Interviewer: The target is a protease inhibitor I42 family protein from a Thermoplasmata archaeon, possibly just one domain of it.

Its sequence is: MADAPPTEAGVGEEFSIVLPLNPSTGFSWQIEVPAERLELLDREYVHSSHLIGAGGQEQIRFRARAVGEATIVCKYLRPWEGRAVEERRFSVRIHA

The starting binder is this nanobody: QVQLQESGGGLVQAGGSLRLSCAASGTTFRINFMGWYRQAPGKERELVAGIDSFGITYYADSVKSRFTISRDNAKNTVYLQMNSLKPEDTAVYYCAAYPFLGNNGNYWGQGTQVTVSS

The predicted pose of the binder on its target:
């Protein structure tokens, strides 16, 4: 079962992925992308509810740069531990 | 590439204070996590304090309540306020940066000596 359907984008188009995040835990998403095909534009934390400390979601915005298949690898880790406890992958097919 | 420039080390009497600074340059994108590690002679390097891009902090138990980390995201600069210094805090202090984009790995500064005399 795939975590999400593949994303398609034209060159120059912007798109987003959404990842769960609770900043109070010290864990954060580290992102790996093929820079020739995808440009990382921004990341923003959005609470999933009005409750303080309940966690939320992180929206990460990208721009497609070049035709081809690109995989976004997202690793959930505490930076000082260096070991991901969760990994998610998002496939993007980029067309002209 | 990311370059880290440390400052603020030196010699101080026990009970005194120092403030370390570390500025990251060479990339236009945000650093996910910045922190301070230290290494005393004959010991392994240890994380002393860290702060992520959301302002969440971590402290080693040995420095909790005495050290305060803060961050200026606009300048990609992290500060370590060290109060009530003890001789056992003597070490080379290294700045580390973990970029949001993980393709290039992590970056380290050259280190700054902190010496606390009794």
């Amino acid at each position: 079962m795939a975590d999400a359907p593949p994303t398609e984008a034209g060159v120059g188009e912007e798109f987003s992925i959404v990842l769960p995040l609770n900043p109070s835990t010290g864990f954060s998403w580290q992102i790996e992308v093929p820079a020739e095909r995808l440009e990382l534009l921004d990341r923003e934390y959005v609470h999933s509810s009005h409750l303080i400390g309940a966690g939320g979601q992180e929206q990460i915005r990208f721009r497609a740069r070049a035709v081809g298949e690109a995989t976004i690898v997202c690793k959930y880790l505490r930076p000082w531990e260096g070991r991901a406890v969760e990994e998610r992958r998002f496939s993007v097919r980029i067309h002209a | 590439q990311v370059q880290l420039q440390e400052s603020g080390g030196g010699l101080v009497q026990a009970g005194g204070s120092l403030r370390l600074s570390c500025a990251a340059s060479g990339t236009t994108f945000r650093i996910n996590f910045m922190g301070w590690y230290r290494q005393a002679p004959g010991k392994e390097r240890e994380l002393v304090a860290g702060i992520d891009s959301f302002g969440i902090t971590y402290y080693a138990d040995s420095v909790k309540s005495r050290f305060t980390i803060s961050r200026d995201n606009a300048k990609n600069t992290v500060y370590l306020q060290m109060n009530s210094l003890k001789p056992e805090d003597t070490a080379v202090y290294y700045c580390a940066a973990y970029p949001f984009l993980g393709n290039n790995g992590n970056y380290w500064g050259q280190g700054t000596q902190v010496t606390v005399s009794s």

How does it sit on the target?

Designer: All structures and binding effects here are predictions, not measurements. Numbering runs sequentially along each chain, without an antibody scheme.

The binder's CDR3 follows a target strand, with Phe100 and Gly102 making backbone hydrogen bonds to target Ile31. CDR1 reaches target Ser28, Leu40, Asp42 and Arg43, while CDR2 covers target Leu21, Pro23 and Tyr45. The binder's Phe33, Leu47, Tyr58 and Tyr98 gather around the target's Pro79–Trp80 loop. This design is our initial baseline.

Interviewer: The binder's Pro99, in CDR3, only grazes target Gln30. If we introduce P99T, should we expect binding to improve?

Designer: No, expect a decline. The variant has no reliable pose, so its contacts are unknown. Proline restricts the backbone and may hold the neighbouring residues in position to pair with the target strand.

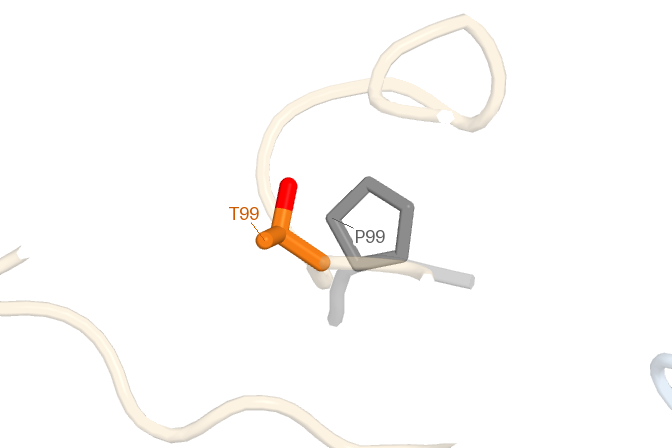
P99T is shown with no target residue near enough to draw; in close-ups, the old side chain is gray, the new one orange and target residues blue. Each close-up shows one of several predicted models, with close polar atoms joined by dashes; only those that persist from model to model count as bonds in the text.

Interviewer: Leu101, also in CDR3, brushes target Ile31, Glu32 and Val33. Can L101F be regarded as beneficial?

Designer: No, it is predicted to be detrimental, and the binder's placement is uncertain. A rigid ring may be harder to accommodate beside the paired backbones than leucine.

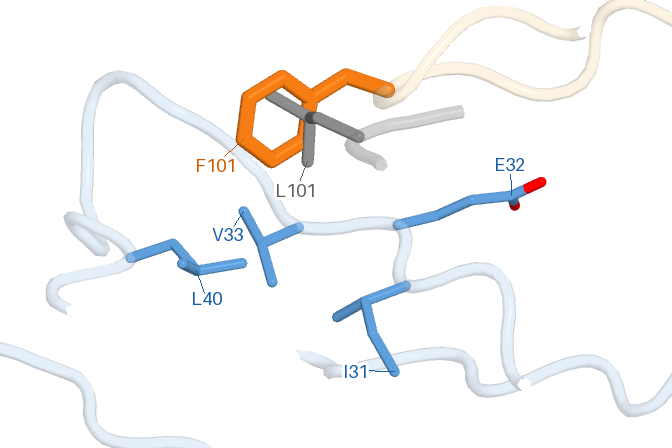
L101F is shown with target Ile31, Glu32, Val33 and Leu40.

Interviewer: Asn32 in CDR1 hydrogen-bonds to target Ser28. I only have budget for variants predicted to bind better. Does N32D qualify?

Designer: It doesn't; predicted binding goes down, with no dependable pose. Aspartate has a similar shape but is charged and cannot donate a side-chain hydrogen bond, so the amide may be what suits this site.

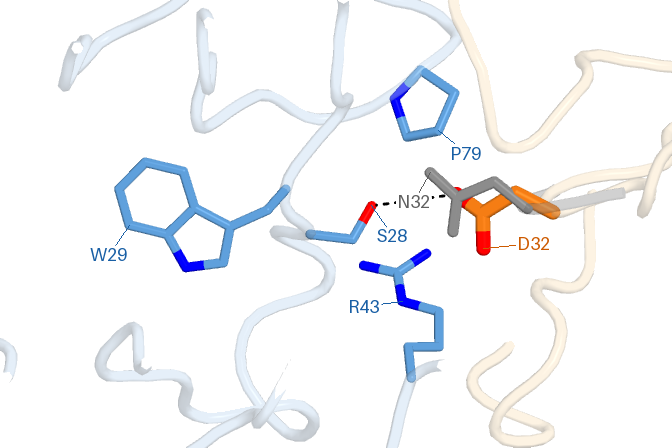
N32D is shown with target Ser28, Trp29, Arg43 and Pro79.

Interviewer: Asn103 in CDR3 rests against target Glu32 and hydrogen-bonds to the backbone of target Val33. Is predicted binding lower or higher after N103H?

Designer: Lower. The new contacts are unresolved, but histidine's larger ring may be unable to put a polar group where that backbone can use it.

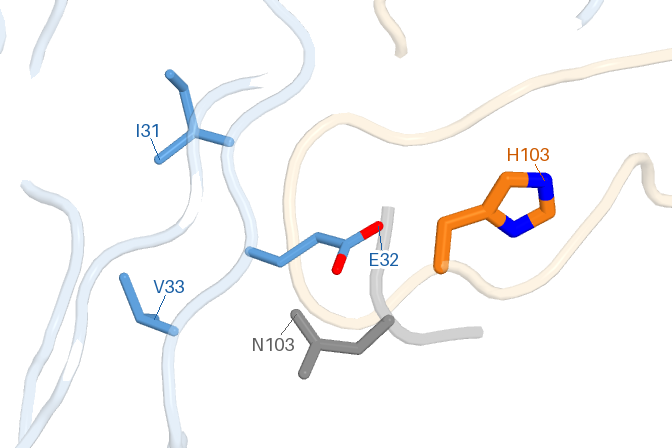
N103H is shown with target Ile31, Glu32 and Val33.

Interviewer: Arg30 in CDR1 forms a salt bridge with target Asp42 and lies against the like-charged target Arg43. Leu101 lightly touches target residues 31 to 33. For R30K with L101N, which way does predicted binding move?

Designer: It stays about level, so the baseline stands. Lysine keeps the positive charge, and asparagine is close to leucine in size. Without a trustworthy pose or separate variants, I can't tell whether both are harmless or their effects cancel.

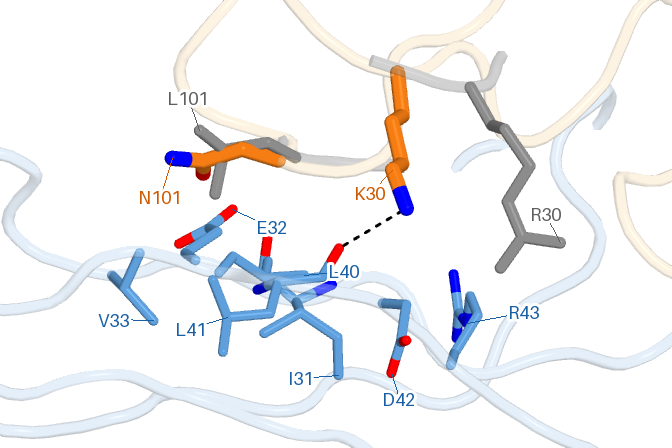
R30K and L101N are shown with target residues 31 to 33 and 40 to 43.

Interviewer: The binder's Phe33, in CDR1, sits against target Pro79 and Trp80. True or false: F33W weakens predicted binding.

Designer: True, and no clear pose emerges. Several binder side chains already surround that loop, so there may be no room for tryptophan's extra ring.

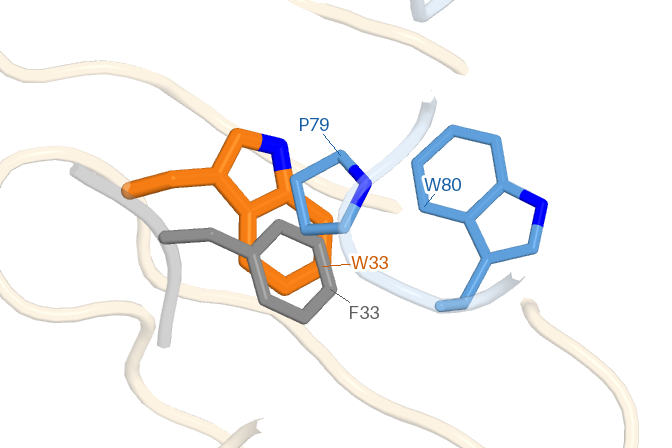
F33W is shown with target Pro79 and Trp80.

Interviewer: Besides its backbone bond, Phe100 contacts target Ile31, Leu40, Arg43 and Ile60. Should we expect F100Y to improve binding?

Designer: No, expect it to weaken. The pose is uncertain, but tyrosine would add length and a hydroxyl in a largely nonpolar patch, where a polar group may find no partner.

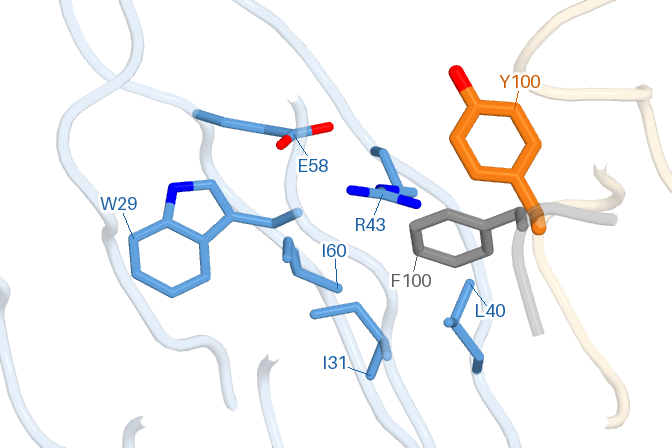
F100Y is shown with target Trp29, Ile31, Leu40, Arg43, Glu58 and Ile60.

Interviewer: Gly102 pairs its backbone with target Ile31. Is G102E beneficial?

Designer: No, the prediction is unfavorable and gives no firm placement. Glycine may allow a close approach or a bend that other residues resist. Glutamate would also bring negative charge near target Glu32.

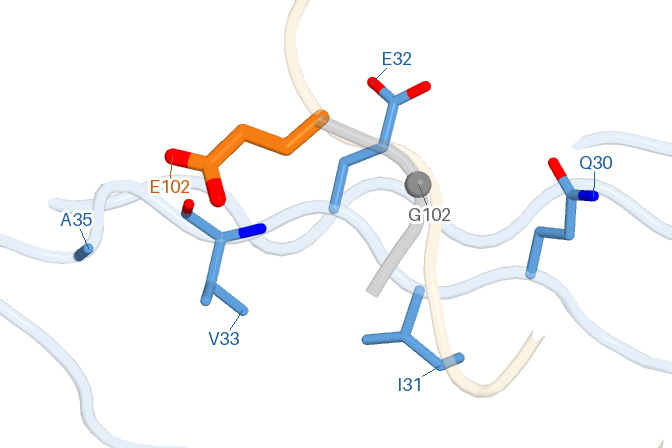
G102E is shown with target Gln30, Ile31, Glu32, Val33 and Ala35.

Interviewer: Next is N32I with L101Y, replacing the hydrogen-bond partner of target Ser28 and the leucine that skims target residues 31 to 33. Does this pair earn a place in my budget?

Designer: It doesn't; predicted binding falls, and the pose is unreliable. Losing the amide and adding a ring each echo an earlier decline, so either or both could be responsible.

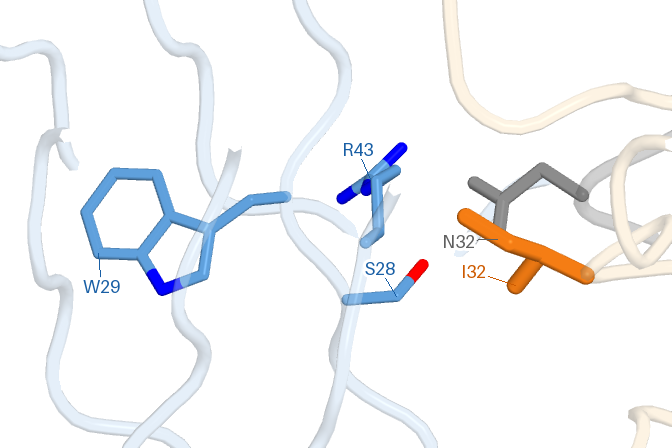
N32I is shown with target Ser28, Trp29 and Arg43.

Interviewer: The binder's Thr28, in CDR1, has no steady target contact, while Phe100 occupies the patch around target Ile31. Is predicted binding lower or higher after T28I with F100I?

Designer: Much higher, and this becomes the baseline. Ile28 still makes no lasting contact. Ile100 keeps the backbone bond and rests on target Ile31 and Arg43, while the binder's Asn32 now packs against target Ser28. A smaller aliphatic side chain at 100 may let the loop seat better, though the substitutions come together and neither can take the credit alone.

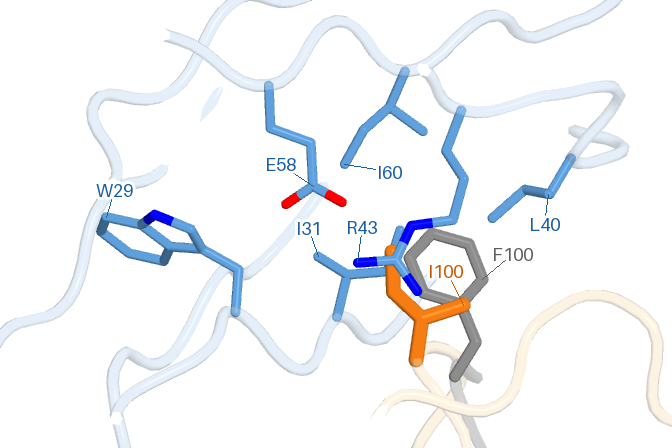
F100I is shown with target Trp29, Ile31, Leu40, Arg43, Glu58 and Ile60.

Interviewer: In this baseline, Arg30 lies against target Leu40 and hydrogen-bonds to its backbone. Which direction does predicted binding take with R30S?

Designer: Upward, so R30S is carried forward. Ser30 just brushes target Arg43, and Asn106 in CDR3 gains a hydrogen bond to target Gln30. Removing a long, positive side chain near Arg43 may be worth more than the lost contacts. That fits the level result with lysine, which keeps the charge, although that design has another substitution too.

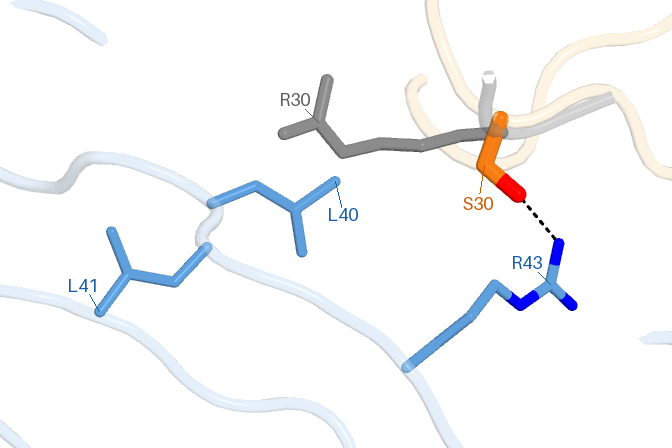
R30S is shown with target Leu40, Leu41 and Arg43.

Interviewer: Asn32 now nestles against target Ser28 and hydrogen-bonds to target Arg43 and the backbone of target Trp29. True or false: N32Y makes a weaker predicted binder.

Designer: True, far weaker, with no credible pose. Tyrosine is probably too large to reproduce those short-range bonds. Every replacement tried here removes the amide, and each of those designs declines.

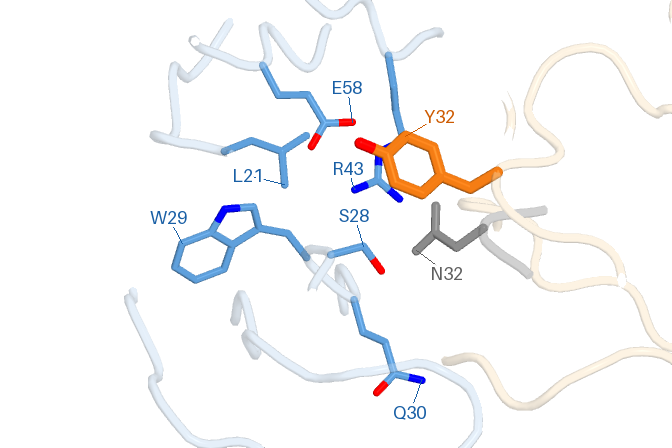
N32Y is shown with target Leu21, Ser28, Trp29, Gln30, Arg43 and Glu58.

Interviewer: Ser30 lightly touches target Arg43. Tyr98 in CDR3 leans on target Pro79 and hydrogen-bonds to its backbone. If we introduce S30N with Y98P, should we expect better binding?

Designer: No, expect a steep decline. I suspect Y98P, which removes the ring and hydroxyl and could distort the start of CDR3. But the pose is unresolved, and S30N may contribute.

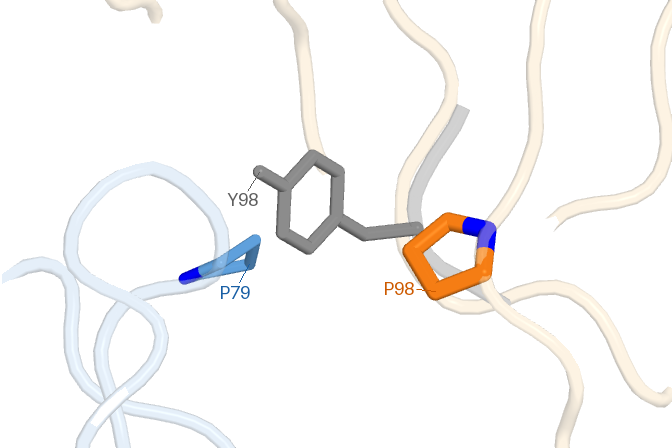
Y98P is shown with target Pro79.

Interviewer: Phe54 in CDR2 covers target Leu21, Pro23 and Tyr45. Can F54E be regarded as beneficial?

Designer: No, it is predicted to be very detrimental, and the binder has no settled position. Glutamate would trade a broad hydrophobic contact for a charge that is probably costly to bury there.

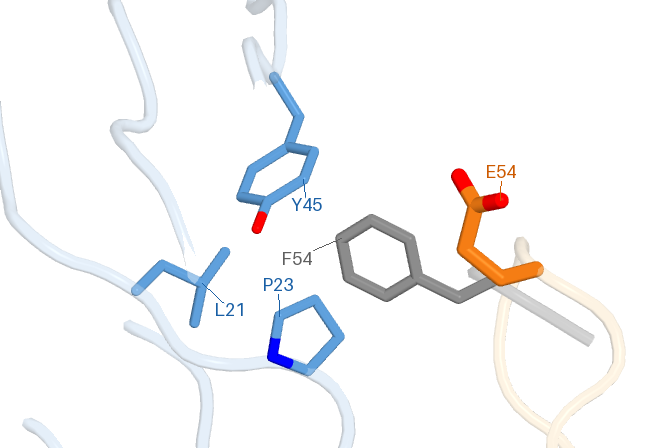
F54E, laid onto the baseline's pose, is shown with target Leu21, Pro23 and Tyr45.

Interviewer: Ile100 keeps its backbone bond to target Ile31 and touches that residue, Arg43 and Ile60. Does I100L qualify for my budget?

Designer: It qualifies; predicted binding goes up, and it becomes the baseline. Leu100 retains the backbone bond and the packing on target Ile31 and Arg43, though not Ile60. Elsewhere, the binder's Phe29 gains contact with target Asp42, and its Tyr37 and Tyr58 hydrogen-bond to the backbones of target Pro79 and Gly26, respectively. Leucine branches farther from the backbone than isoleucine, which may let the whole interface settle more closely.

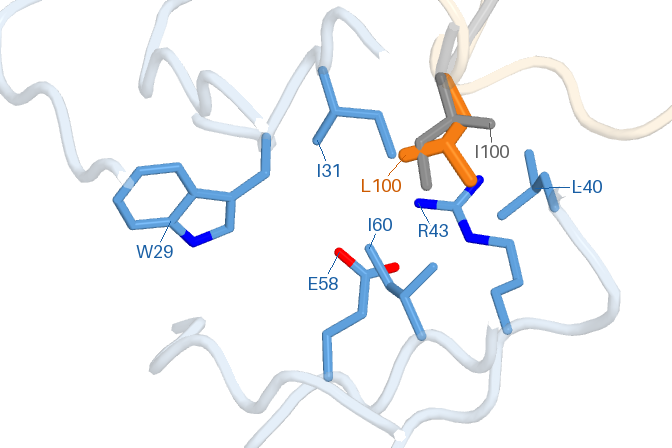
I100L is shown with target Trp29, Ile31, Leu40, Arg43, Glu58 and Ile60.

Interviewer: The binder's own Ile31, in CDR1, only grazes target Arg43. Is predicted binding lower or higher after I31V?

Designer: Neither; it is essentially the same, and we keep isoleucine. Valine grazes Arg43 too, so the missing carbon probably contributes little.

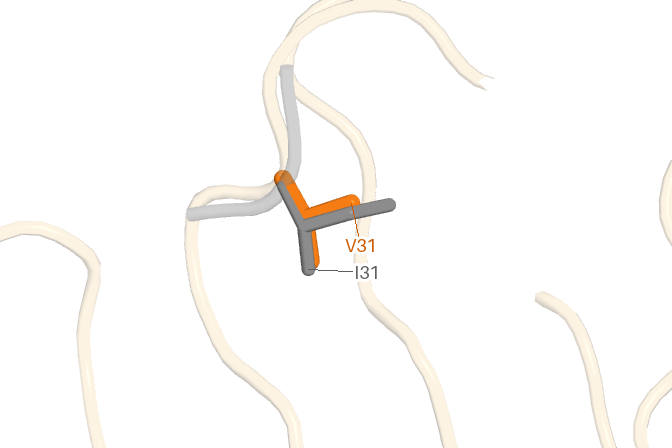
I31V is shown with no target residue near enough to draw.

Interviewer: Which design is best overall?

Designer: The one carrying T28I, R30S and F100L. It has a confidently modelled interface and is predicted to bind far better than the start.

Its sequence is: QVQLQESGGGLVQAGGSLRLSCAASGTIFSINFMGWYRQAPGKERELVAGIDSFGITYYADSVKSRFTISRDNAKNTVYLQMNSLKPEDTAVYYCAAYPLLGNNGNYWGQGTQVTVSS

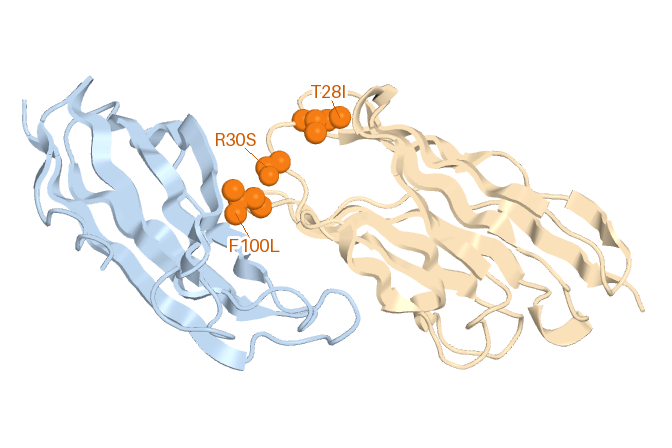
The final complex has the target in pale blue, the binder in pale orange and the side chains that differ from the start as orange spheres.

Interviewer: What does this target want from a binder?

Designer: The predictions favor a CDR3 that pairs with the backbone at target Ile31, using Pro99, Leu100 and Gly102, with Asn103 reaching target Val33. At binder position 100, leucine is preferred to isoleucine, and tyrosine is disfavored. Leu101 suits its place better than an aromatic ring.

In CDR1, they favor small, neutral Ser30 near target Arg43, and the amide of Asn32 for the polar site at target Ser28, Trp29 and Arg43. Aromatic residues serve the flanks: Phe54 over target Leu21, Pro23 and Tyr45, and Phe33, Tyr37, Tyr58 and Tyr98 around target Pro79 and Trp80.

The changes to avoid, on these predictions, are extra bulk at binder positions 32, 33 and 100 to 103, negative charge at 32, 54 or 102, and probably proline at 98.